Mutating a nanobody against a Rap1a/Tai family immunity protein

The target, a Rap1a/Tai family immunity protein from Microvirga arabica: MISKISKISVYVLLMLGASSSINVTLAYFTQGEHLHKTCTTDPFSALRYVLGVVDAHEWDYIANDMPNSKICIPDEANGAQIRDTVCKYISDNPHVRHLPAVRLTFNSLESAFPCGGNTNRDLP

The starting binder, a nanobody of 124 residues: QVQLVESGGGLVQTGDSLRLSCAASGRTVSSYSMGWFRQAPGKERELVAAIFRLIDPPYYADFAKGRFTISRDNAKNMLYLRMSSLKPEDTAVYYCAATRLALFPLEPEFYQYWGQGTQVTVSS

Co-folded model of the target and the binder:
Amino acid sequence: MISKISKISVYVLLMLGASSSINVTLAYFTQGEHLHKTCTTDPFSALRYVLGVVDAHEWDYIANDMPNSKICIPDEANGAQIRDTVCKYISDNPHVRHLPAVRLTFNSLESAFPCGGNTNRDLP
Amino acid sequence: QVQLVESGGGLVQTGDSLRLSCAASGRTVSSYSMGWFRQAPGKERELVAAIFRLIDPPYYADFAKGRFTISRDNAKNMLYLRMSSLKPEDTAVYYCAATRLALFPLEPEFYQYWGQGTQVTVSS
């Protein structure tokens, strides 16, 4: 009787601990609300985050020889413009700030800088 | 689809200055982060300096700081490396390289476009 109760208690504690840890990490690290705040309090850190998403997308295109980049930043654009595009989208849309920052970054840049048939750029 | 051709290497003496040039064709240099790498006999290729397409300022390796200057001329589609106070340790093949990545691509594996190299030899 006692050993059965002890095993059940251990199993429940393990499941609760794992679930709580996963949820907290995902919500804190990736939320649009955190990027929204960073856009105003530390614009250089917001720039680095946004360019990190751009580079991850470019690397998938470069390293995997994939023909369909979805974000096509003009040669004339600079990093500040790219950051401000994302930050304005999040500022203008408070109802999406609970979503992952990477999702908001990608979708806003894809919308602002779409690739109209520009899938063949800079293949190795 | 950018092609890169280095020039301006040669034999010089300790203390001399030299300017390396990298002519780009096919695409504009402003579309890329661009770097100068060097490789001495029996050594691995190492970054000398880089200009990033969306972020300022340029990066310099510790051995290059205060002696070398990277610059870009968008009108001529050229990348330059001005080297001063040259030392025998600077003897290497120098390579021009380009990548679409913006966020501090500091390793050779991030660059997909390379020139054939130009030899710099610094004698005592």
């Amino acid at each position: 009787m006692i050993s059965k109760i002890s095993k059940i208690s251990v199993y429940v504690l393990l499941m609760l601990g794992a679930s709580s840890s996963i949820n907290v990490t995902l919500a804190y690290f990736t939320q649009g609300e955190h990027l929204h705040k960073t856009c105003t309090t530390d614009p250089f850190s917001a720039l680095r985050y946004v360019l990190g998403v751009v580079d991850a997308h470019e690397w998938d295109y470069i390293a995997n020889d994939m023909p369909n980049s979805k974000i096509c930043i003009p040669d004339e654009a600079n990093g500040a413009q790219i950051r401000d595009t994302v930050c304005k989208y999040i500022s203008d849309n408070p109802h999406v700030r609970h979503l992952p920052a990477v999702r908001l970054t990608f979708n806003s840049l894809e919308s602002a800088f779409p690739c109209g048939g520009n899938t063949n750029r800079d293949l190795p | 689809q950018v092609q890169l051709v280095e020039s301006g290497g040669g034999l010089v003496q300790t203390g001399d200055s030299l300017r390396l040039s990298c002519a780009a064709s096919g695409r504009t240099v402003s579309s890329y982060s661009m770097g100068w790498f060097r490789q001495a006999p029996g050594k691995e290729r190492e970054l000398v300096a880089a200009i990033f397409r969306l972020i300022d300022p340029p990066y310099y390796a510790d051995f290059a700081k205060g002696r070398f200057t990277i610059s870009r001329d968008n009108a001529k589609n050229m990348l330059y490396l001005r080297m001063s106070s040259l030392k025998p340790e600077d003897t290497a093949v120098y390579y021009c390289a380009a990548t679409r990545l913006a966020l501090f691509p500091l390793e050779p594996e991030f660059y997909q476009y390379w020139g054939q190299g130009t030899q710099v030899t610094v004698s005592s």

The site combined a helical surface, including target R48, L51, D55, E58, W59 and I62, with loops bearing target D75 and D122. The binder's CDR3 loop lay against the helical part, CDR2 covered target L51, N78 and G79, and CDR1 reached the two loop aspartates.

All structures described here, like all gains, losses and ties in binding, were computed rather than measured. Each design was made from the best one so far, called the reference, and compared with it. Numbering is sequential along each chain and follows no antibody scheme. Residues belong to the binder unless marked as the target's.

The predicted effect of L101T on binding was strongly unfavorable. In the starting design, this CDR3 leucine rested against target D55, E58 and W59. Threonine is shorter and more polar, so it probably covered the tryptophan poorly, although the mutant could not be placed reliably enough to check.

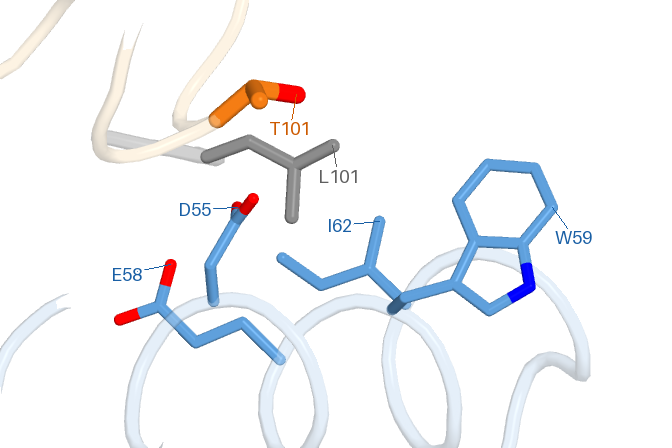
L101T beside target D55, E58, W59 and I62, with the old side chain gray, the new one orange and target residues blue. In every panel, a dashed line is a polar contact in that particular model; the description keeps to bonds found in a majority of the models.

With R100N applied, predicted binding was maintained, and the reference stayed. The CDR3 arginine had only grazed target E58, I62, D75, R121 and D122, so there may have been little to lose. Asparagine settled against target E58, while R53 gained a hydrogen bond to the backbone of target I73 and I55 met target L47.

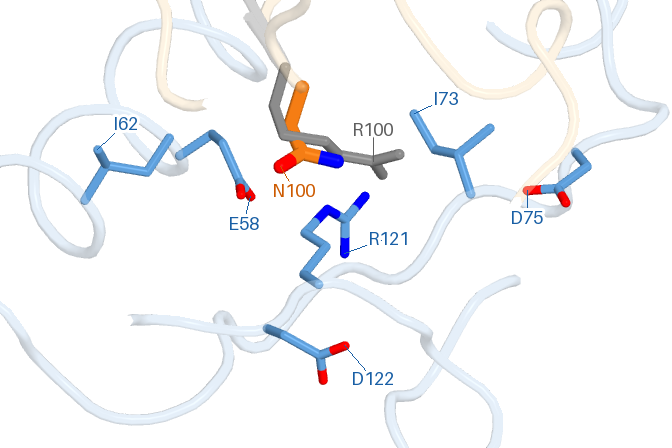
R100N among target E58, I62, I73, D75, R121 and D122.

R53K, in CDR2, had a neutral influence on modelled binding and was not kept. The arginine had just brushed target E58, and lysine found no lasting partner, though neighboring L54 picked up target I82.

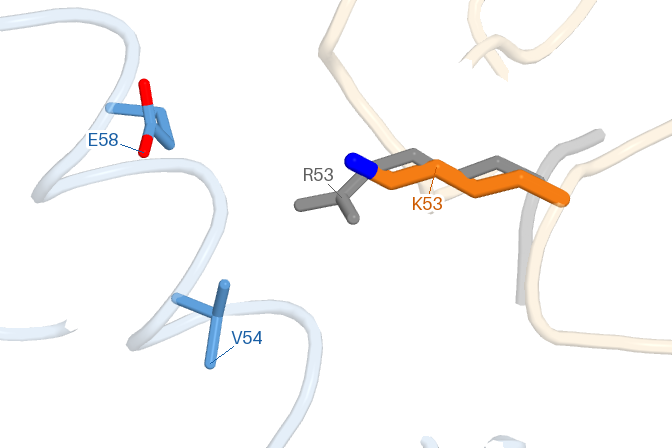
R53K near target V54 and E58.

The binder bearing I55T+F110M was predicted to engage the target about as tightly as the reference, which was retained. Threonine in CDR2 loosened the contact with target L51, and methionine in CDR3 loosened that with target W59. L54 again gained target I82, so either the weakened contacts mattered little or this gain offset them.

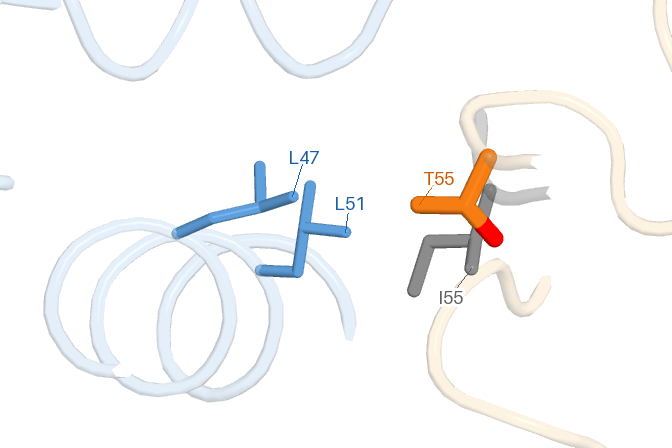
I55T near target L47 and L51.

L101R+F110Y is worth a look, because it severely impaired predicted binding. Both original CDR3 side chains had leaned on target W59, and the mutant had no dependable placement. A charge in place of L101 was the likelier cause, given the threonine result, but the added hydroxyl of Y110 was not tested separately.

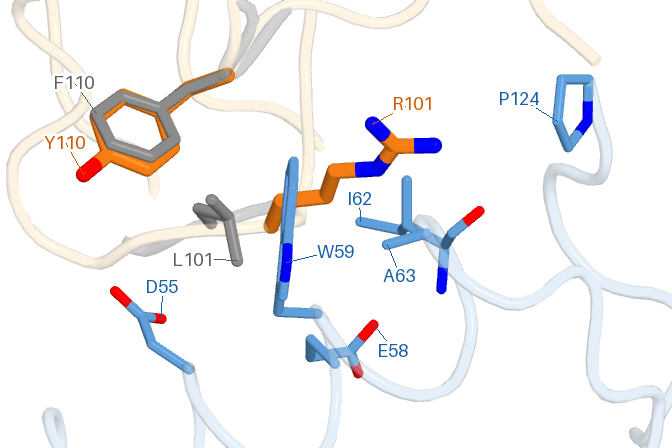
L101R+F110Y laid onto the earlier design's pose, with target D55, E58, W59, I62, A63 and P124.

The computed effect of T28S+A102L on binding was strongly favorable, and this design became the reference. In CDR1, serine gave up the threonine's hydrogen bond to target D75. In CDR3, leucine kept the backbone hydrogen bond to target D55 and added packing against target L51 and V54, plausibly covering nonpolar surface that alanine was too short to reach. Elsewhere, R53 came to lie against target I73 and bond to its backbone, and R100 met target E58. This design alone could not divide the credit between the mutations.

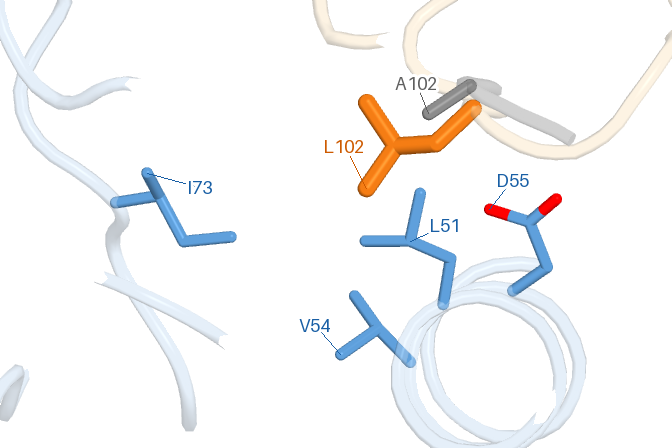
A102L among target L51, V54, D55 and I73.

With L102A applied, expected binding was greatly reduced. The backbone bond to target D55 survived, but the packing against target L51 and V54 vanished. R53 also lost its packing with target I73 and a bond to the backbone of target P74. Because S28 remained, this reversal singled out the leucine as the main source of the preceding gain, and L102 stayed.

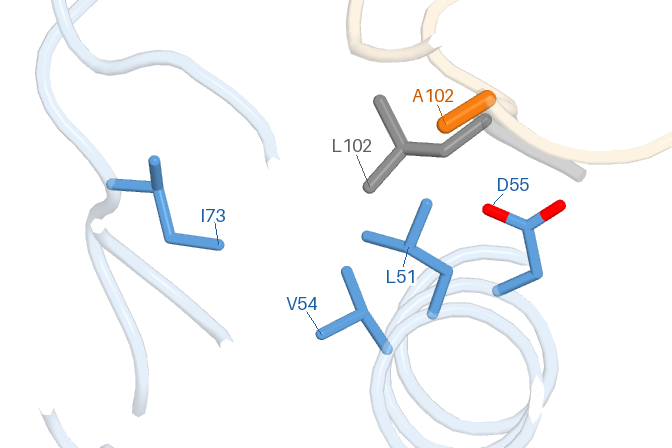
L102A among target L51, V54, D55 and I73.

R27Q+L103R, in CDR1 and CDR3, strongly disfavored predicted binding. In the reference, R27 formed a salt bridge with target D75, while L103 lay along target R48 and made a backbone hydrogen bond to target D55. No trustworthy arrangement emerged for the mutant. Removing the salt bridge or setting one arginine beside another could each have hurt.

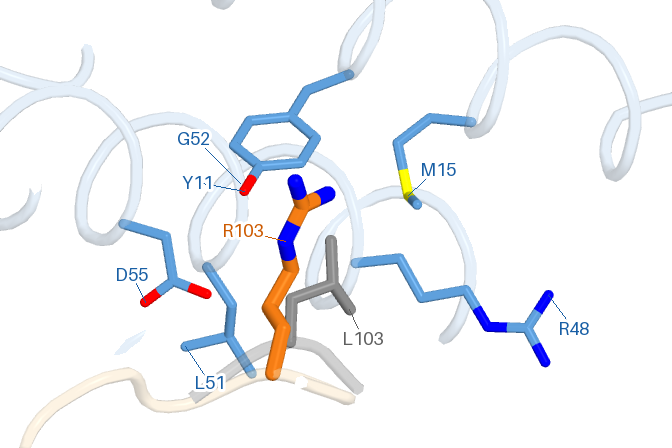
L103R laid onto the earlier design's pose, with target Y11, M15, R48, L51, G52 and D55.

The binder bearing E107G was predicted to engage the target more tightly than the reference, and replaced it. Neither residue at this CDR3 position held a steady contact with the target. R100 gained a hydrogen bond to the backbone of target M66, while L101 let go of target E58 and F110 of target W59. Glycine may have let the loop settle differently, but the contacts offered no direct explanation.

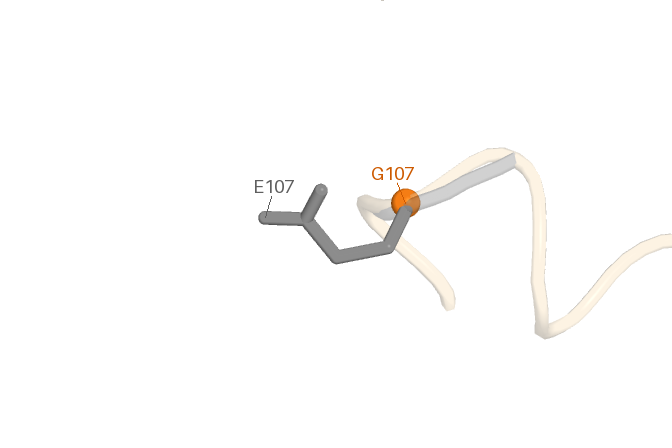
E107G with the old binder laid onto the new pose and no target residue close enough to draw.

R100L deserves attention, because it sharply weakened modelled binding. Leucine preserved the packing against target I62 and removed a positive charge near target R121, but lost the bond to target M66. Asparagine had been tolerated here before that bond appeared, which suggests that the arginine had become more important in the new reference, or that the position needed a polar side chain.

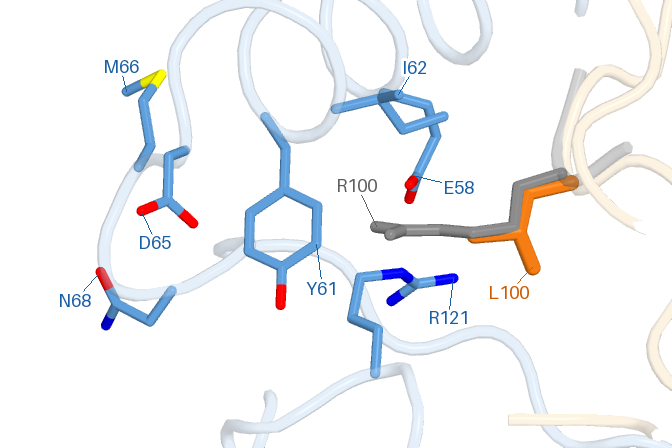
R100L among target E58, Y61, I62, D65, M66, N68 and R121.

For L54R+F104W, the predicted effect on binding was very unfavorable. L54 in CDR2 had nestled against target L51, N78 and G79, and F104 in CDR3 against target R48. The mutant's position on the target was uncertain, leaving both the new charge and the larger ring as possible causes.

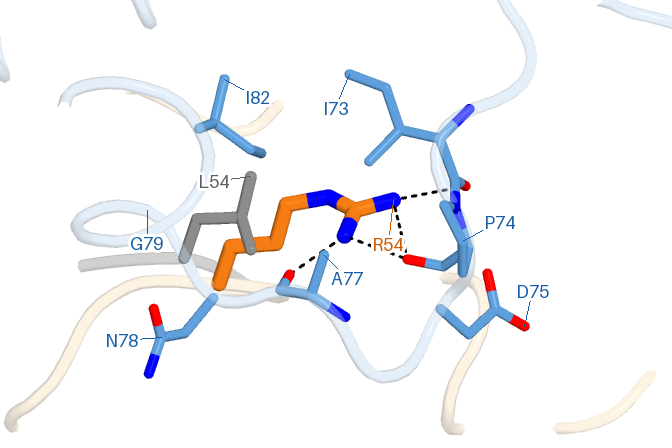
L54R near target I73, P74, D75, A77, N78, G79 and I82.

With I55F+Y113R applied, computed binding was reduced. Phenylalanine touched target F44 and L51 just as isoleucine had, and in CDR3 arginine replaced the tyrosine's hydrogen bond to target D65 with a salt bridge. These reasonable-looking contacts did not account for the loss.

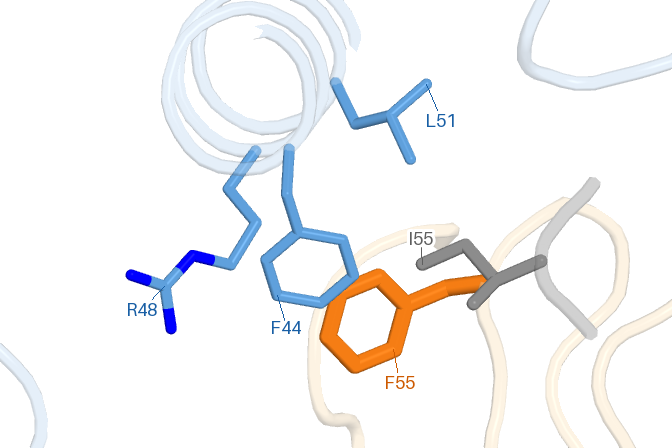
I55F beside target F44, R48 and L51.

S30G+S31T, within CDR1, had a neutral influence on predicted binding and was not carried forward. Glycine dropped a marginal contact with target D75, and threonine pressed against that aspartate where S31 had hydrogen-bonded to it. R100 gained a bond to the backbone of target Y61 and Y113 packed against target D65, perhaps compensating.

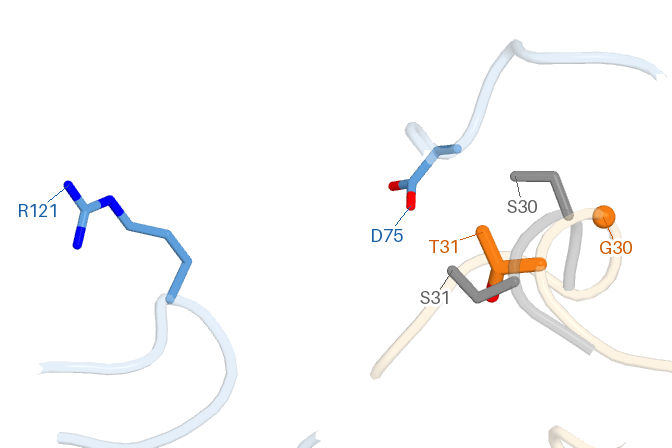
S30G+S31T near target D75 and R121.

The binder bearing L103K was expected to engage the target far less tightly than the reference. The leucine had fitted against target R48 and L51, and the mutant found no convincing binding position. Lysine presumably suited neither the positive arginine nor the nonpolar leucine, which would also fit the earlier design containing L103R.

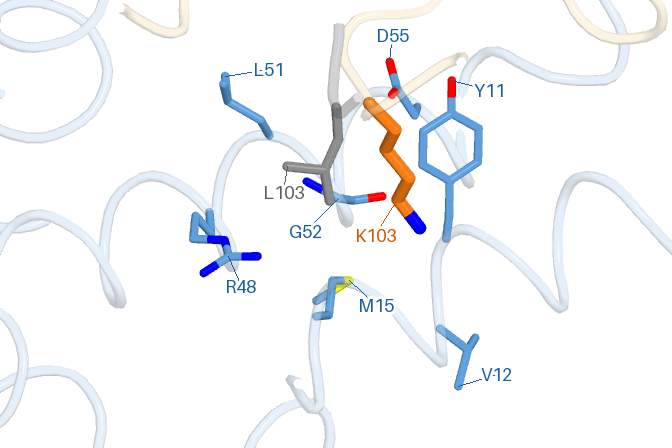
L103K laid onto the earlier design's pose, with target Y11, V12, M15, R48, L51, G52 and D55.

Y113W is worth noting, because it impaired predicted binding. Tryptophan, which lacks the tyrosine hydroxyl, lost the hydrogen bond to target D65 and made no stable contact instead. The bond from R100 to target M66 also disappeared, suggesting a looser hold on that target loop.

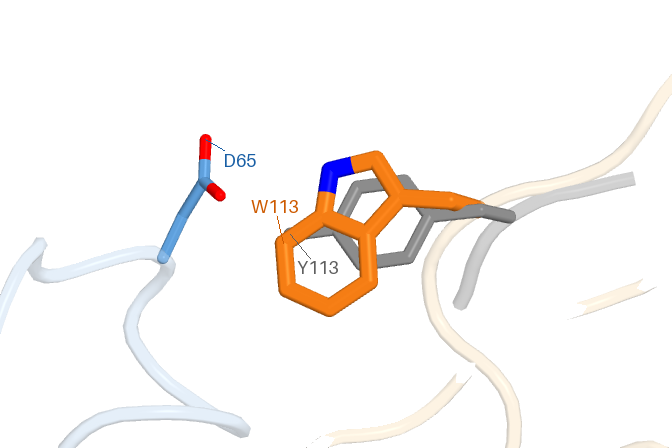
Y113W near target D65.

The modelled effect of L103W+F104K on binding was strongly unfavorable. Tryptophan retained the leucine's contacts and added target F44, but lysine lost the phenylalanine's packing against target R48. The binder shifted, and I55 parted from target F44. Crowding at position 103 or repulsion between K104 and target R48 might have been responsible.

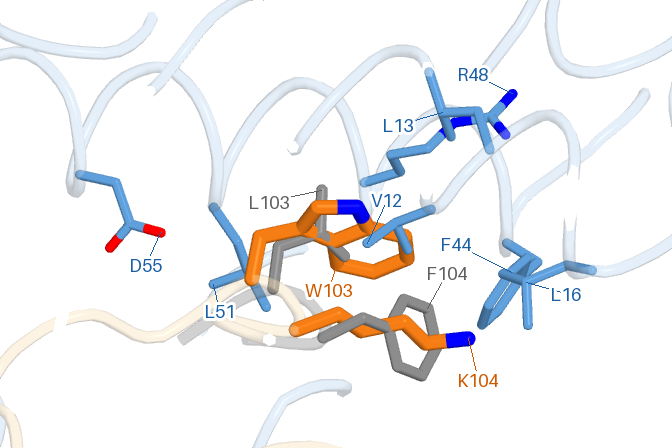
L103W+F104K among target V12, L13, L16, F44, R48, L51 and D55.

With Q112D applied, predicted binding fell. This CDR3 glutamine had rested on target I62, which the shorter, charged aspartate scarcely reached. New packing between Y113 and target D65 apparently did not make up the difference.

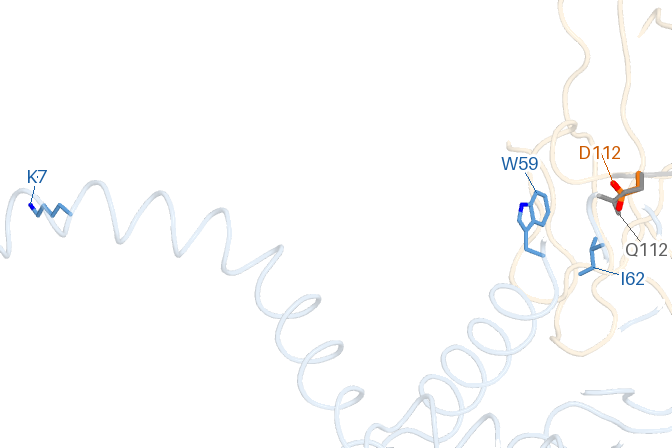
Q112D near target K7, W59 and I62.

L101N, within CDR3, strongly disfavored computed binding. The reference leucine contacted target D55, W59 and I62, whereas the mutant could not be positioned with confidence. Asparagine is close to leucine in size, so nonpolar character seemed to be what mattered, in keeping with the threonine and arginine designs.

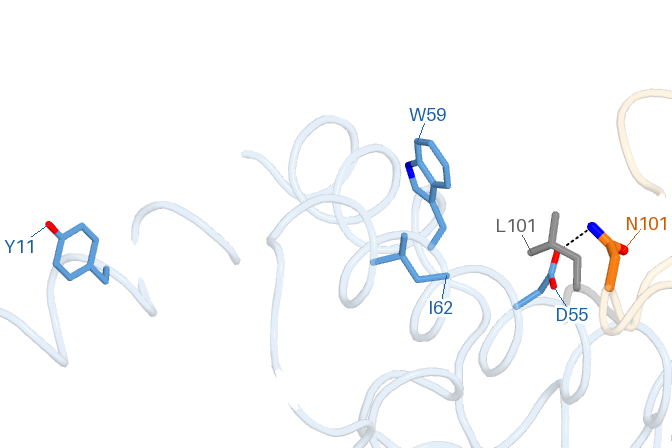
L101N among target Y11, D55, W59 and I62.

The best design overall carried T28S+A102L+E107G. Its predicted binding was far better than that of the starting binder, and its interface was modelled with moderate confidence.

Its sequence: QVQLVESGGGLVQTGDSLRLSCAASGRSVSSYSMGWFRQAPGKERELVAAIFRLIDPPYYADFAKGRFTISRDNAKNMLYLRMSSLKPEDTAVYYCAATRLLLFPLGPEFYQYWGQGTQVTVSS

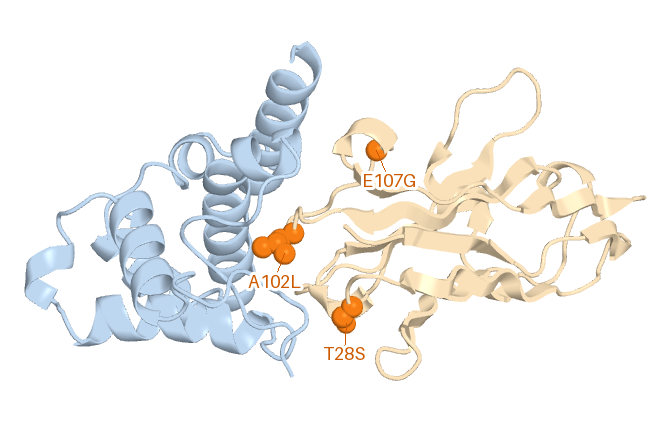
The whole final complex, with the target pale blue, the binder pale orange and the side chains changed by T28S+A102L+E107G as orange spheres.

For this target, the predictions favored three consecutive CDR3 leucines: L101 against target W59 and I62, L102 against target L51 and V54, and L103 against target R48 and L51, with the last two also making backbone hydrogen bonds to target D55. Around them, they favored R100 reaching the backbone of target M66, Q112 against target I62, Y113 bonding to target D65, and glycine over glutamate at position 107. Nonpolar L54, I55 and F104, and R53 along target I73 to D75, completed most of the interface, though their individual worth in this design was not established.

The predictions argued against polar residues at position 101, alanine at 102, positive charge at 103, leucine at 100, aspartate at 112 and tryptophan at 113. Extra bulk at 103 or 104, and positive charge at 54, 101 or 104, looked risky but appeared only in paired mutations. Positions 30 and 31 tolerated small substitutions with little predicted change in binding.